Lecture notes: what a binder needs at an arginine-centered site on a glycosylase-family protein

The most distinctive residue of this site is an arginine on a target loop, whose long side chain is touched by several binder residues at once. The target is a uracil DNA glycosylase superfamily protein from Rhodobacterales, and the chain shown may be only one domain of it. Enzymes of this superfamily typically remove uracil from DNA. The binder is a minibinder of 78 residues. Every structure and every outcome below was computed from predicted interfaces; nothing was measured, so whether any of these designs really binds is unknown.

Target sequence: MSDLETQLADIIGRPSTQRPFVCQGHPSSCDIWIVGYNAATTGGDWWRFWSTDKGFDLVSWRRDYDAERAARGKGPSATRRRIDRIKKQVPHVLETNIFATPSTEMANMPKSRTDTFDFLLATCKPRVIVAHGIPAAKHLASWNAGRLITCPHLSRAGYLVVDNVIEKLQTN
Starting binder sequence: DFDLPFDDDEDIDDPAVLRRFLRRAFREYRRRNGGATPREAARAIARYLYGALADEPTPLEREMARELEAVFRRIERE

The predicted pose of the binder on its target:
């Protein structure tokens, strides 16, 4: 874990406004990843939720997310609600994106724009990946170290689609 | 691949939201694709909303393509 922390800091910096992932605890303990194309928000320093001993504090991150949405008069996004539905049915889920940089900055992405994701994948080795949306699914098309489940981007995936993904996750 | 922006603050499970999205998607698909038939649009939009990145349509995708074709034929008659 200290090796992951050091190497991640070398890739994204510390402090960092990138969102390499969110999960409860250590990323290597999460067998199931939900992978989109790029992060939707630029919440402040990602490292403020991280501790060497406990990993990532998802509860505090979610509280911050909810407060930020509420300050804009909004509830959880459609994407967040679909992710929440999956997480109610399967444990130890890590959320990440092919690009750790928010979508508003995509035009300025460096040529090695998947370095963070590729590092995390090689290091943590999840058993199952749910790739939602075509760009994420295409990036992972050649990944064969585990089970790939693909679906439409969760922002536009109805609960019928999400429940199909859950069923696939539960039948391994 | 057909792609149409969707507001992540709306909910596609809301019937009114879905109906508005489907009308917009059908009209935009036909504009981009030379006035494609309701069946062609339905297959593309069903893939977009219900499909996976796989060569073969899933059973869910096939079922939804049939439902969407009926919807688009109704819209076309308006």
């Amino acid at each position: 874990m200290s090796d992951l922390e050091t190497q991640l800091a070398d890739i994204i910096g510390r402090p960092s406004t990138q969102r390499p992932f969110v999960c409860q605890g250590h990323p290597s303990s999460c067998d199931i990843w939900i992978v989109g194309y790029n992060a939707a928000t630029t919440g402040g320093d990602w490292w403020r939720f991280w501790s060497t001993d406990k990993g990532f504090d998802l509860v505090s991150w979610r509280r911050d997310y909810d407060a930020e949405r509420a300050a804009r008069g909004k509830g959880p996004s459609a994407t967040r609600r679909r992710i929440d539905r999956i997480k109610k049915q399967v444990p130890h889920v890590l959320e990440t994106n092919i690009f750790a940089t928010p979508s508003t900055e995509m035009a300025n992405m460096p040529k090695s724009r998947t370095d963070t994701f590729d590092f995390l994948l090689a290091t943590c080795k999840p058993r199952v990946i749910v790739a939602h949306g075509i760009p994420a699914a295409k990036h992972l098309a050649s990944w064969n170290a585990g089970r790939l489940i693909t679906c439409p981007h969760l922002s536009r995936a109805g609960y019928l689609v999400v429940d199909n993904v859950i069923e696939k996750l539960q039948t391994n | 691949d057909f792609d149409l922006p969707f507001d992540d603050d709306e909910d596609i499970d809301d019937p009114a939201v879905l109906r508005r999205f489907l009308r917009r998607a059908f009209r935009e698909y036909r504009r981009r694709n030379g006035g494609a038939t309701p069946r062609e649009a339905a297959r593309a939009i069903a893939r977009y909303l219900y499909g996976a990145l796989a060569d073969e349509p899933t059973p869910l995708e096939r079922e939804m393509a049939r439902e969407l074709e009926a919807v688009f034929r109704r819209i076309e008659r308006e």

The arginine is the target's R156. In the starting design four binder residues packed against it: F6 and I12 from the long N-terminal loop, and Y48 and L49 from helix 2. Around this center lay two different neighborhoods. On one side the target was basic, with R69, K74, R81 and R82, and the binder's loop met it with acids: D9 paired with R69 and K74, D11 with R81 and R82, and D13 with R82. On the other side the surface was greasier. There the binder's Y50 packed on V161, L60 on L160 and V161, and L53 on I134. Each mutant below was made from the working design, meaning the best one so far, and was compared with it.

The first mutation was L49I, in helix 2 of the binder, where the leucine packed on the target's R156. When L49I was introduced into the working design, binding to the target was predicted to weaken greatly, and L49 was kept. The modelled complex no longer settled into an arrangement that could be trusted, so there are no new contacts to read. Isoleucine is as greasy as leucine but branched differently, so the likely issue is shape rather than polarity.

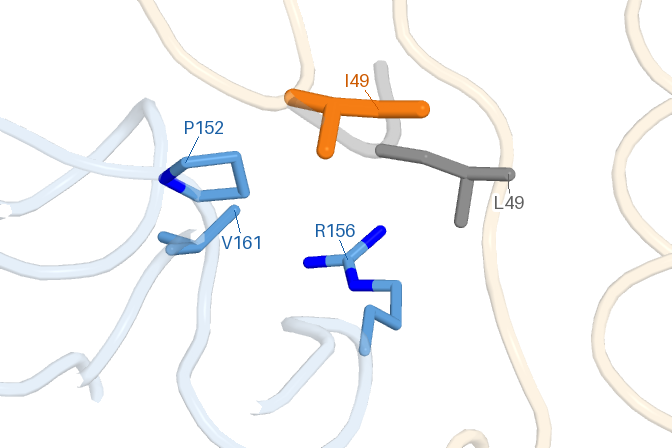
L49I in close-up, with the old side chain in gray, the new one in orange and the target's P152, R156 and V161 in blue. In every panel, a dashed line is a polar contact in that particular model; the discussion ignores those that don't recur across predictions.

Next came L60F, in helix 3, where the leucine packed on the target's L160 and V161. With L60F in place, the target was predicted to be engaged far worse than by the working design, which stayed as it was. F60 still packed on L160 but no longer on V161, and elsewhere D1 lost its contact with I134 and L49 its contact with R156. A plausible reading is that the larger, rigid ring fits less well here than leucine.

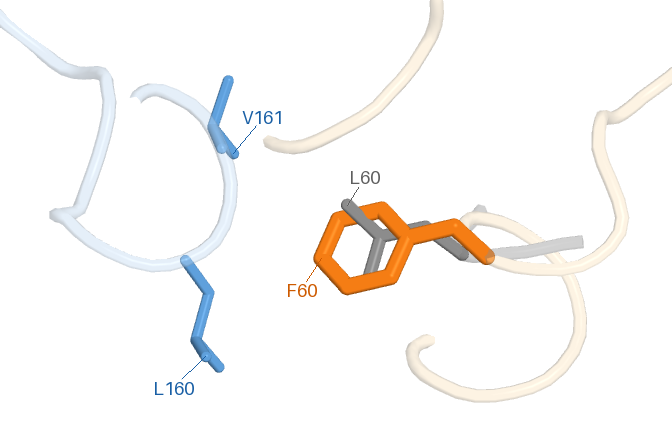
L60F in close-up, with the target's L160 and V161.

The next mutation, L53F, was in the loop after helix 2, where the leucine packed on the target's I134. For L53F, relative to the working design, predicted binding improved, and the mutation was carried forward. F53 packed on I134 and also on G133, C151 and P152. The bigger aromatic side chain probably covers more of this mostly apolar patch than leucine could.

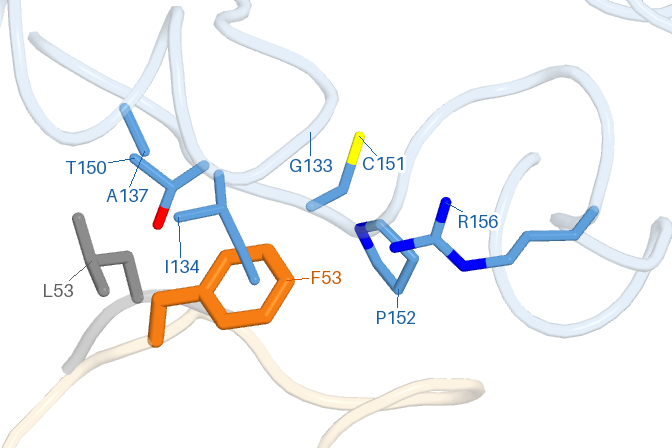
L53F in close-up, with the target's G133, I134, A137, T150, C151, P152 and R156.

The working design now carried F53, and the following mutant added D13N. D13, in the N-terminal loop, formed a salt bridge with the target's R82, packed on G158 and Y159, and hydrogen-bonded through its side chain to the backbone of Y159. Predicted affinity for the target after D13N was reduced, and D13 was retained. N13 kept the packing and the hydrogen bond but not the salt bridge. Asparagine is close to aspartate in size but carries no charge, so the lost negative charge beside R82 is the likely cause.

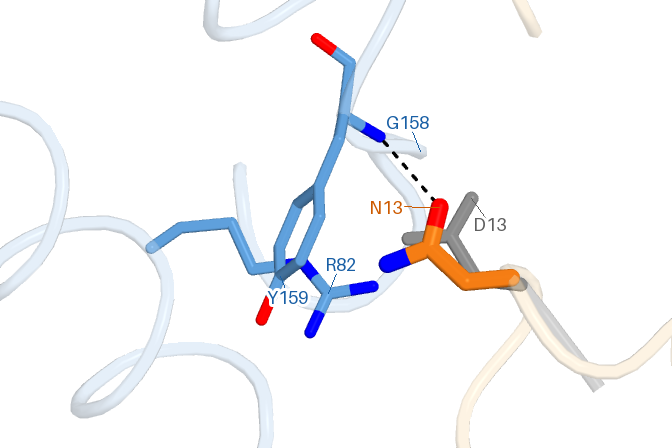
D13N in close-up, with the target's R82, G158 and Y159.

D11L changed another acid of the same loop, one that formed salt bridges with both R81 and R82 on a target helix. If I had to sum up the prediction for D11L in a word, it would be worse, and by a large margin; D11 stayed. No dependable placement of the binder came out of the modelling. Leucine cannot pair with an arginine, and it sets a greasy side chain beside two positive charges, which probably explains the result.

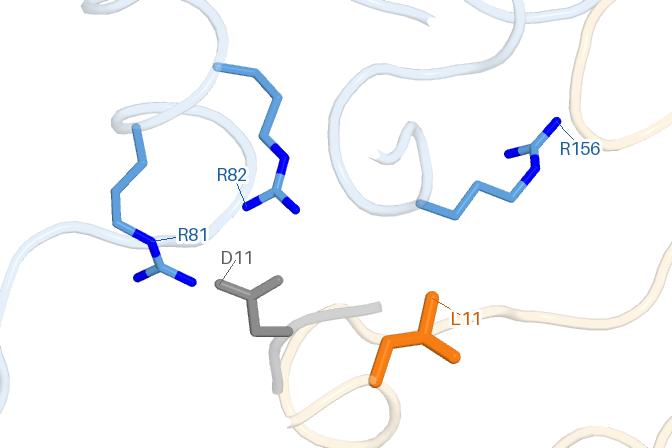
D11L in close-up, the mutant laid onto the earlier design's pose, with the target's R81, R82 and R156.

Y50V was in helix 2, where the tyrosine packed on the target's V161. When Y50V was introduced into the working design, binding was predicted to be much weaker, and Y50 was kept. The predicted complex lost its definition, leaving no contacts to compare. Valine is much smaller and has no ring, so the likely loss is the broad aromatic surface.

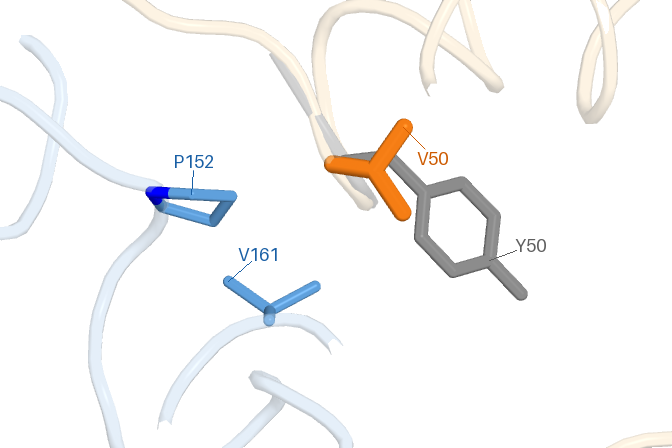
Y50V in close-up, with the target's P152 and V161.

F6D replaced the phenylalanine in the N-terminal loop that packed on the target's S155 and R156. With F6D in place, the target was predicted to be engaged far worse than by the working design, so F6 remained. D6 hydrogen-bonded to S155, and nearby contacts rearranged: P5 gained a backbone hydrogen bond to R156, E10 a salt bridge with R156, and D8 packing on S77. In exchange, D8 lost its packing on S155, D13 its packing on G158, and Y48 its backbone hydrogen bond to R156. The new polar contacts apparently did not make up for the missing apolar ring.

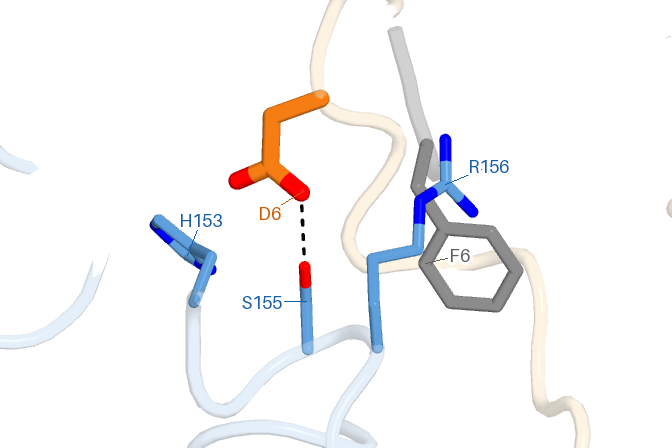
F6D in close-up, the old binder laid onto the new pose, with the target's H153, S155 and R156.

M64L was in helix 3, at a methionine that only grazed the target's L160. For M64L, relative to the working design, predicted binding deteriorated sharply, and M64 was kept. The binder no longer had a trustworthy position on the target. So slight a contact does not explain so large a drop, and the cause is best left open.

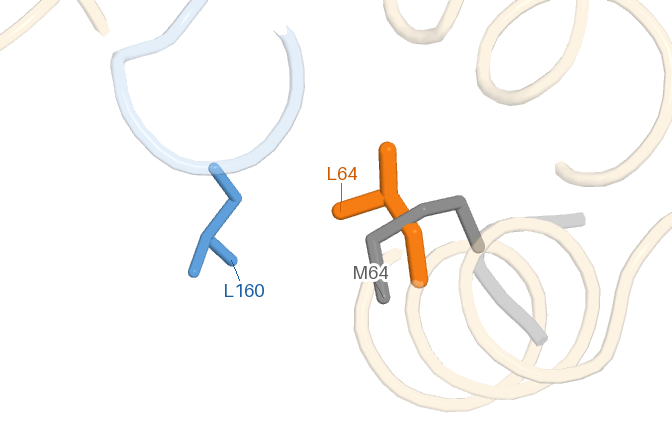
M64L in close-up, with the target's L160.

E10Q sat in the N-terminal loop, where the glutamate came only marginally near the target's A78 and R81. Predicted affinity after E10Q was essentially unchanged, and the working design kept E10. Q10 had the same marginal contacts. With so little contact to begin with, the charge at this position probably matters little.

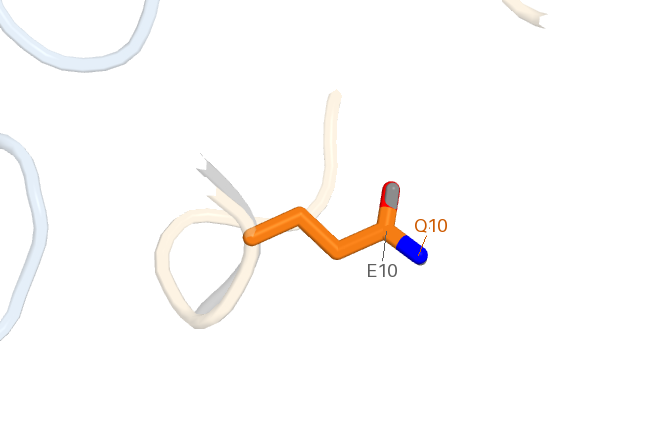
E10Q in close-up, with no target residue close enough to be drawn.

L49Y returned to helix 2. In the working design L49 made only light contact with the target's P152, R156 and V161. If I had to sum up the prediction for L49Y in a word, it would again be worse, by a wide margin, and L49 stayed. Y49 packed on H153 and R156 and made a backbone-to-backbone hydrogen bond with H153, but the whole binder shifted. D3 gained packing and a hydrogen bond at Y37, and D8 packed on T79, while D1 lost I134, F6 lost R156 and D8 lost S155. The tyrosine is probably too bulky for the original arrangement.

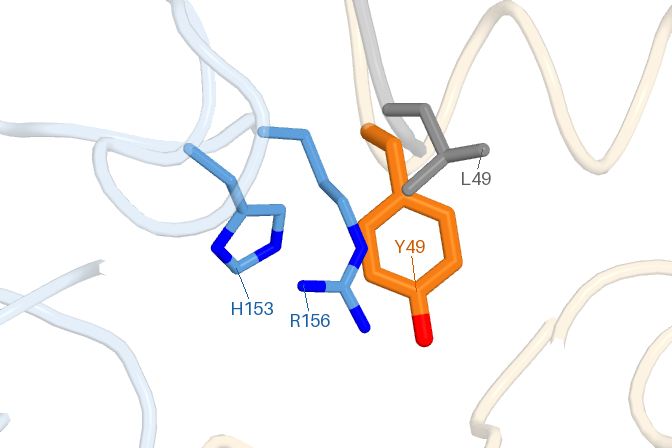
L49Y in close-up, the old binder laid onto the new pose, with the target's H153 and R156.

F6Y tested the loop phenylalanine again, which packed on the target's S155 and R156. When F6Y was introduced into the working design, binding was predicted to weaken greatly, and F6 was retained. Y6 packed on the same two residues, though Y48 lost its backbone hydrogen bond to R156. The ring was still there, so the added polar hydroxyl is the likeliest culprit.

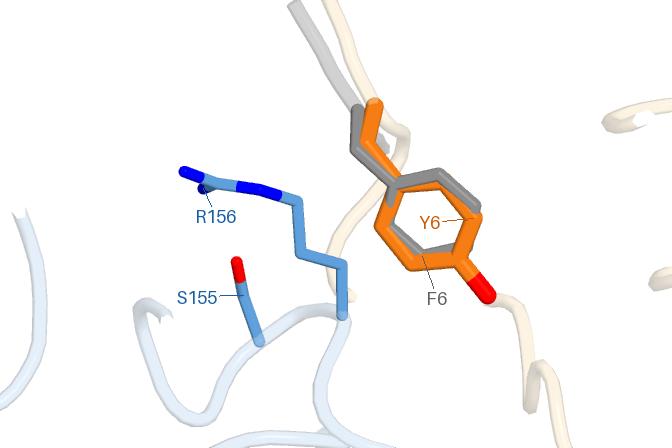
F6Y in close-up, with the target's S155 and R156.

Y50Q went back to the helix 2 tyrosine that packed on V161. With Y50Q in place, the target was predicted to be engaged far worse than by the working design, and Y50 was kept. No reliable pose emerged. Glutamine is polar and has no ring, so it probably makes a poor partner for a valine.

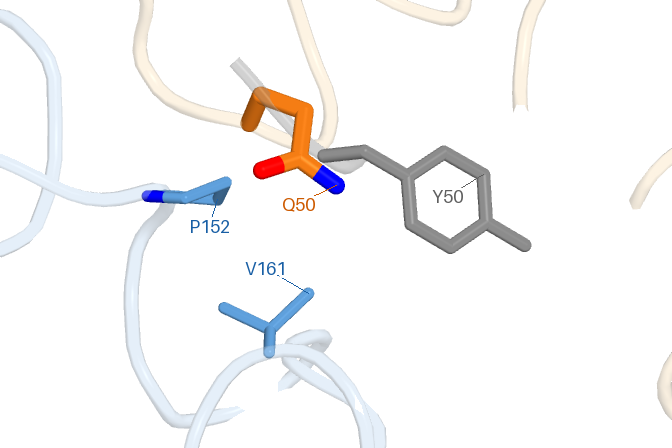
Y50Q in close-up, the mutant laid onto the earlier design's pose, with the target's P152 and V161.

Y50L put a greasy side chain at the same place, again in exchange for the tyrosine's packing on V161. For Y50L, relative to the working design, predicted binding was far poorer, and the mutation was dropped. Here too the modelled interface was not well defined. Leucine is apolar, so greasiness alone seems not to be enough; the aromatic ring is the more likely requirement.

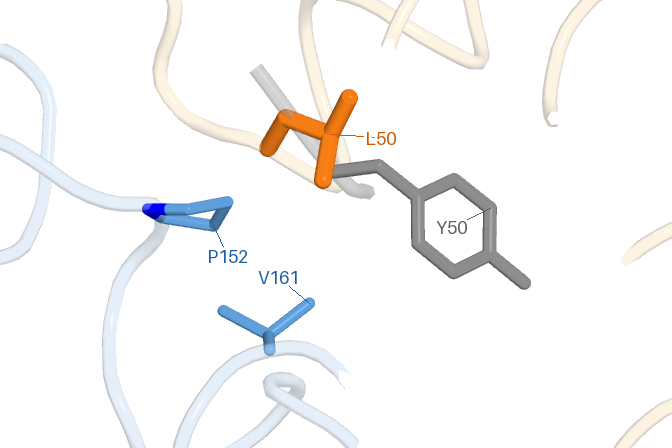
Y50L in close-up, the mutant laid onto the earlier design's pose, with the target's P152 and V161.

D11N revisited the acid that formed salt bridges with the target's R81 and R82. Predicted affinity after D11N was greatly reduced, and D11 stayed in the working design. The model gave no convincing pose. Since asparagine nearly matches aspartate in size, the missing charge is the likely reason.

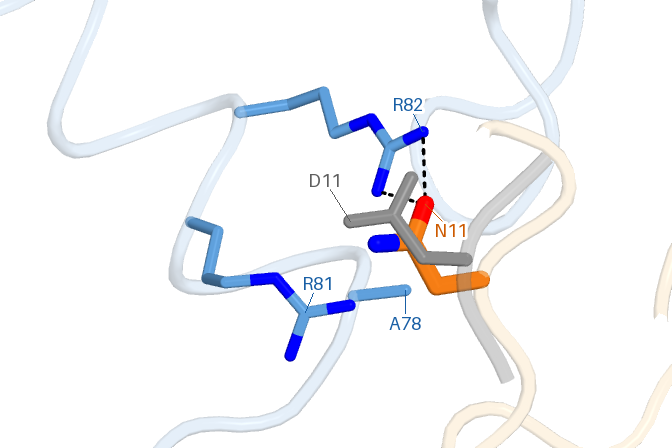
D11N in close-up, with the target's A78, R81 and R82.

A52R was in the loop just before F53, where the alanine made a backbone hydrogen bond to the target's T150. If I had to sum up the prediction for A52R in a word, it would be worse, and heavily so; A52 was kept. R52 packed on C151 and P152, but the binder shifted: F53 moved onto K138 and A141, D8 lost S155, and D13 lost both G158 and its hydrogen bond to the backbone of Y159. The large new side chain also sat close to K168, another positive charge, so bulk and repulsion may both have contributed.

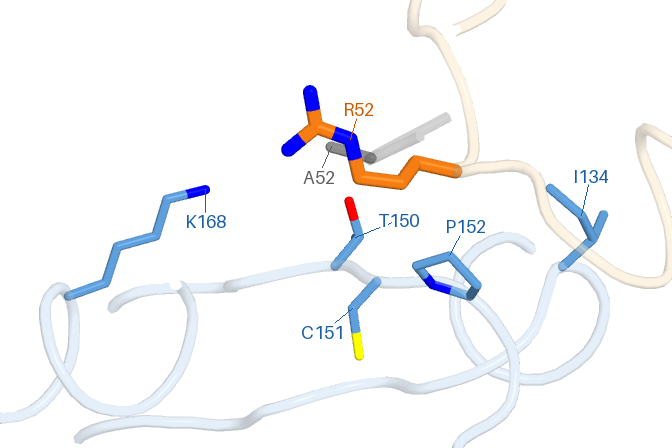
A52R in close-up, with the target's I134, T150, C151, P152 and K168.

D13E changed the loop acid that paired with R82, packed on G158 and Y159, and hydrogen-bonded to the backbone of Y159. When D13E was introduced into the working design, binding to the target was predicted to improve, and E13 was carried forward. E13 kept the packing and the hydrogen bond, but a salt bridge with R82 was no longer seen. The contacts therefore do not explain the gain; all that can be said is that glutamate keeps the negative charge on a longer side chain.

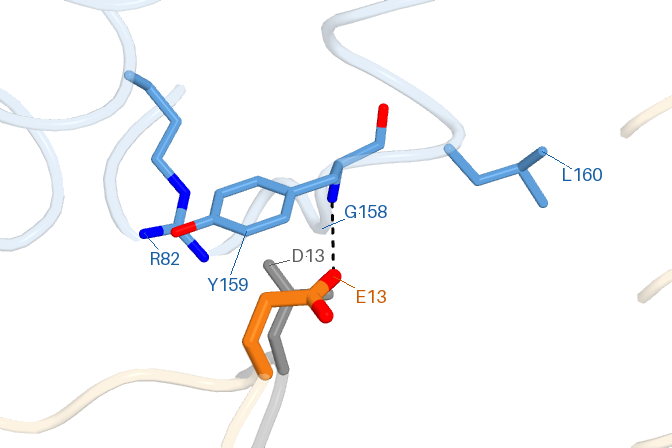
D13E in close-up, with the target's R82, G158, Y159 and L160.

That last mutant is the overall best. It differs from the starting design by L53F and D13E, and it was predicted to bind far better.

Final binder sequence: DFDLPFDDDEDIEDPAVLRRFLRRAFREYRRRNGGATPREAARAIARYLYGAFADEPTPLEREMARELEAVFRRIERE

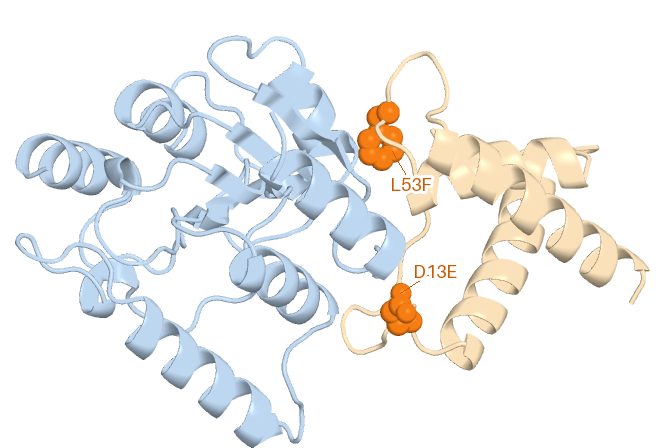
The whole final complex, with the target in pale blue, the binder in pale orange and the side chains that differ from the start as orange spheres.

What, then, does this target want from a binder? The predictions favor an acidic loop facing the basic side of the site. At position 11 they favor aspartate beside R81 and R82, since both uncharged replacements were much worse. At position 13 they favor a negative charge, with glutamate ahead of aspartate and asparagine behind both, though the reason for glutamate's lead is unclear. Around R156 they favor an apolar phenylalanine at position 6, without even a hydroxyl, and leucine at position 49 rather than a differently branched or bulkier side chain. Over the greasier side they favor tyrosine at 50 against V161, leucine at 60 against L160 and V161, and phenylalanine at 53 over I134 and its neighbors. Position 52 is best kept small, with no added positive charge near K168. Position 10 tolerated the loss of its charge, while methionine at 64 is best left alone, for reasons the contacts do not show. D8, D9, I12 and Y48 also touch the target, but they were never varied, so their importance remains an assumption.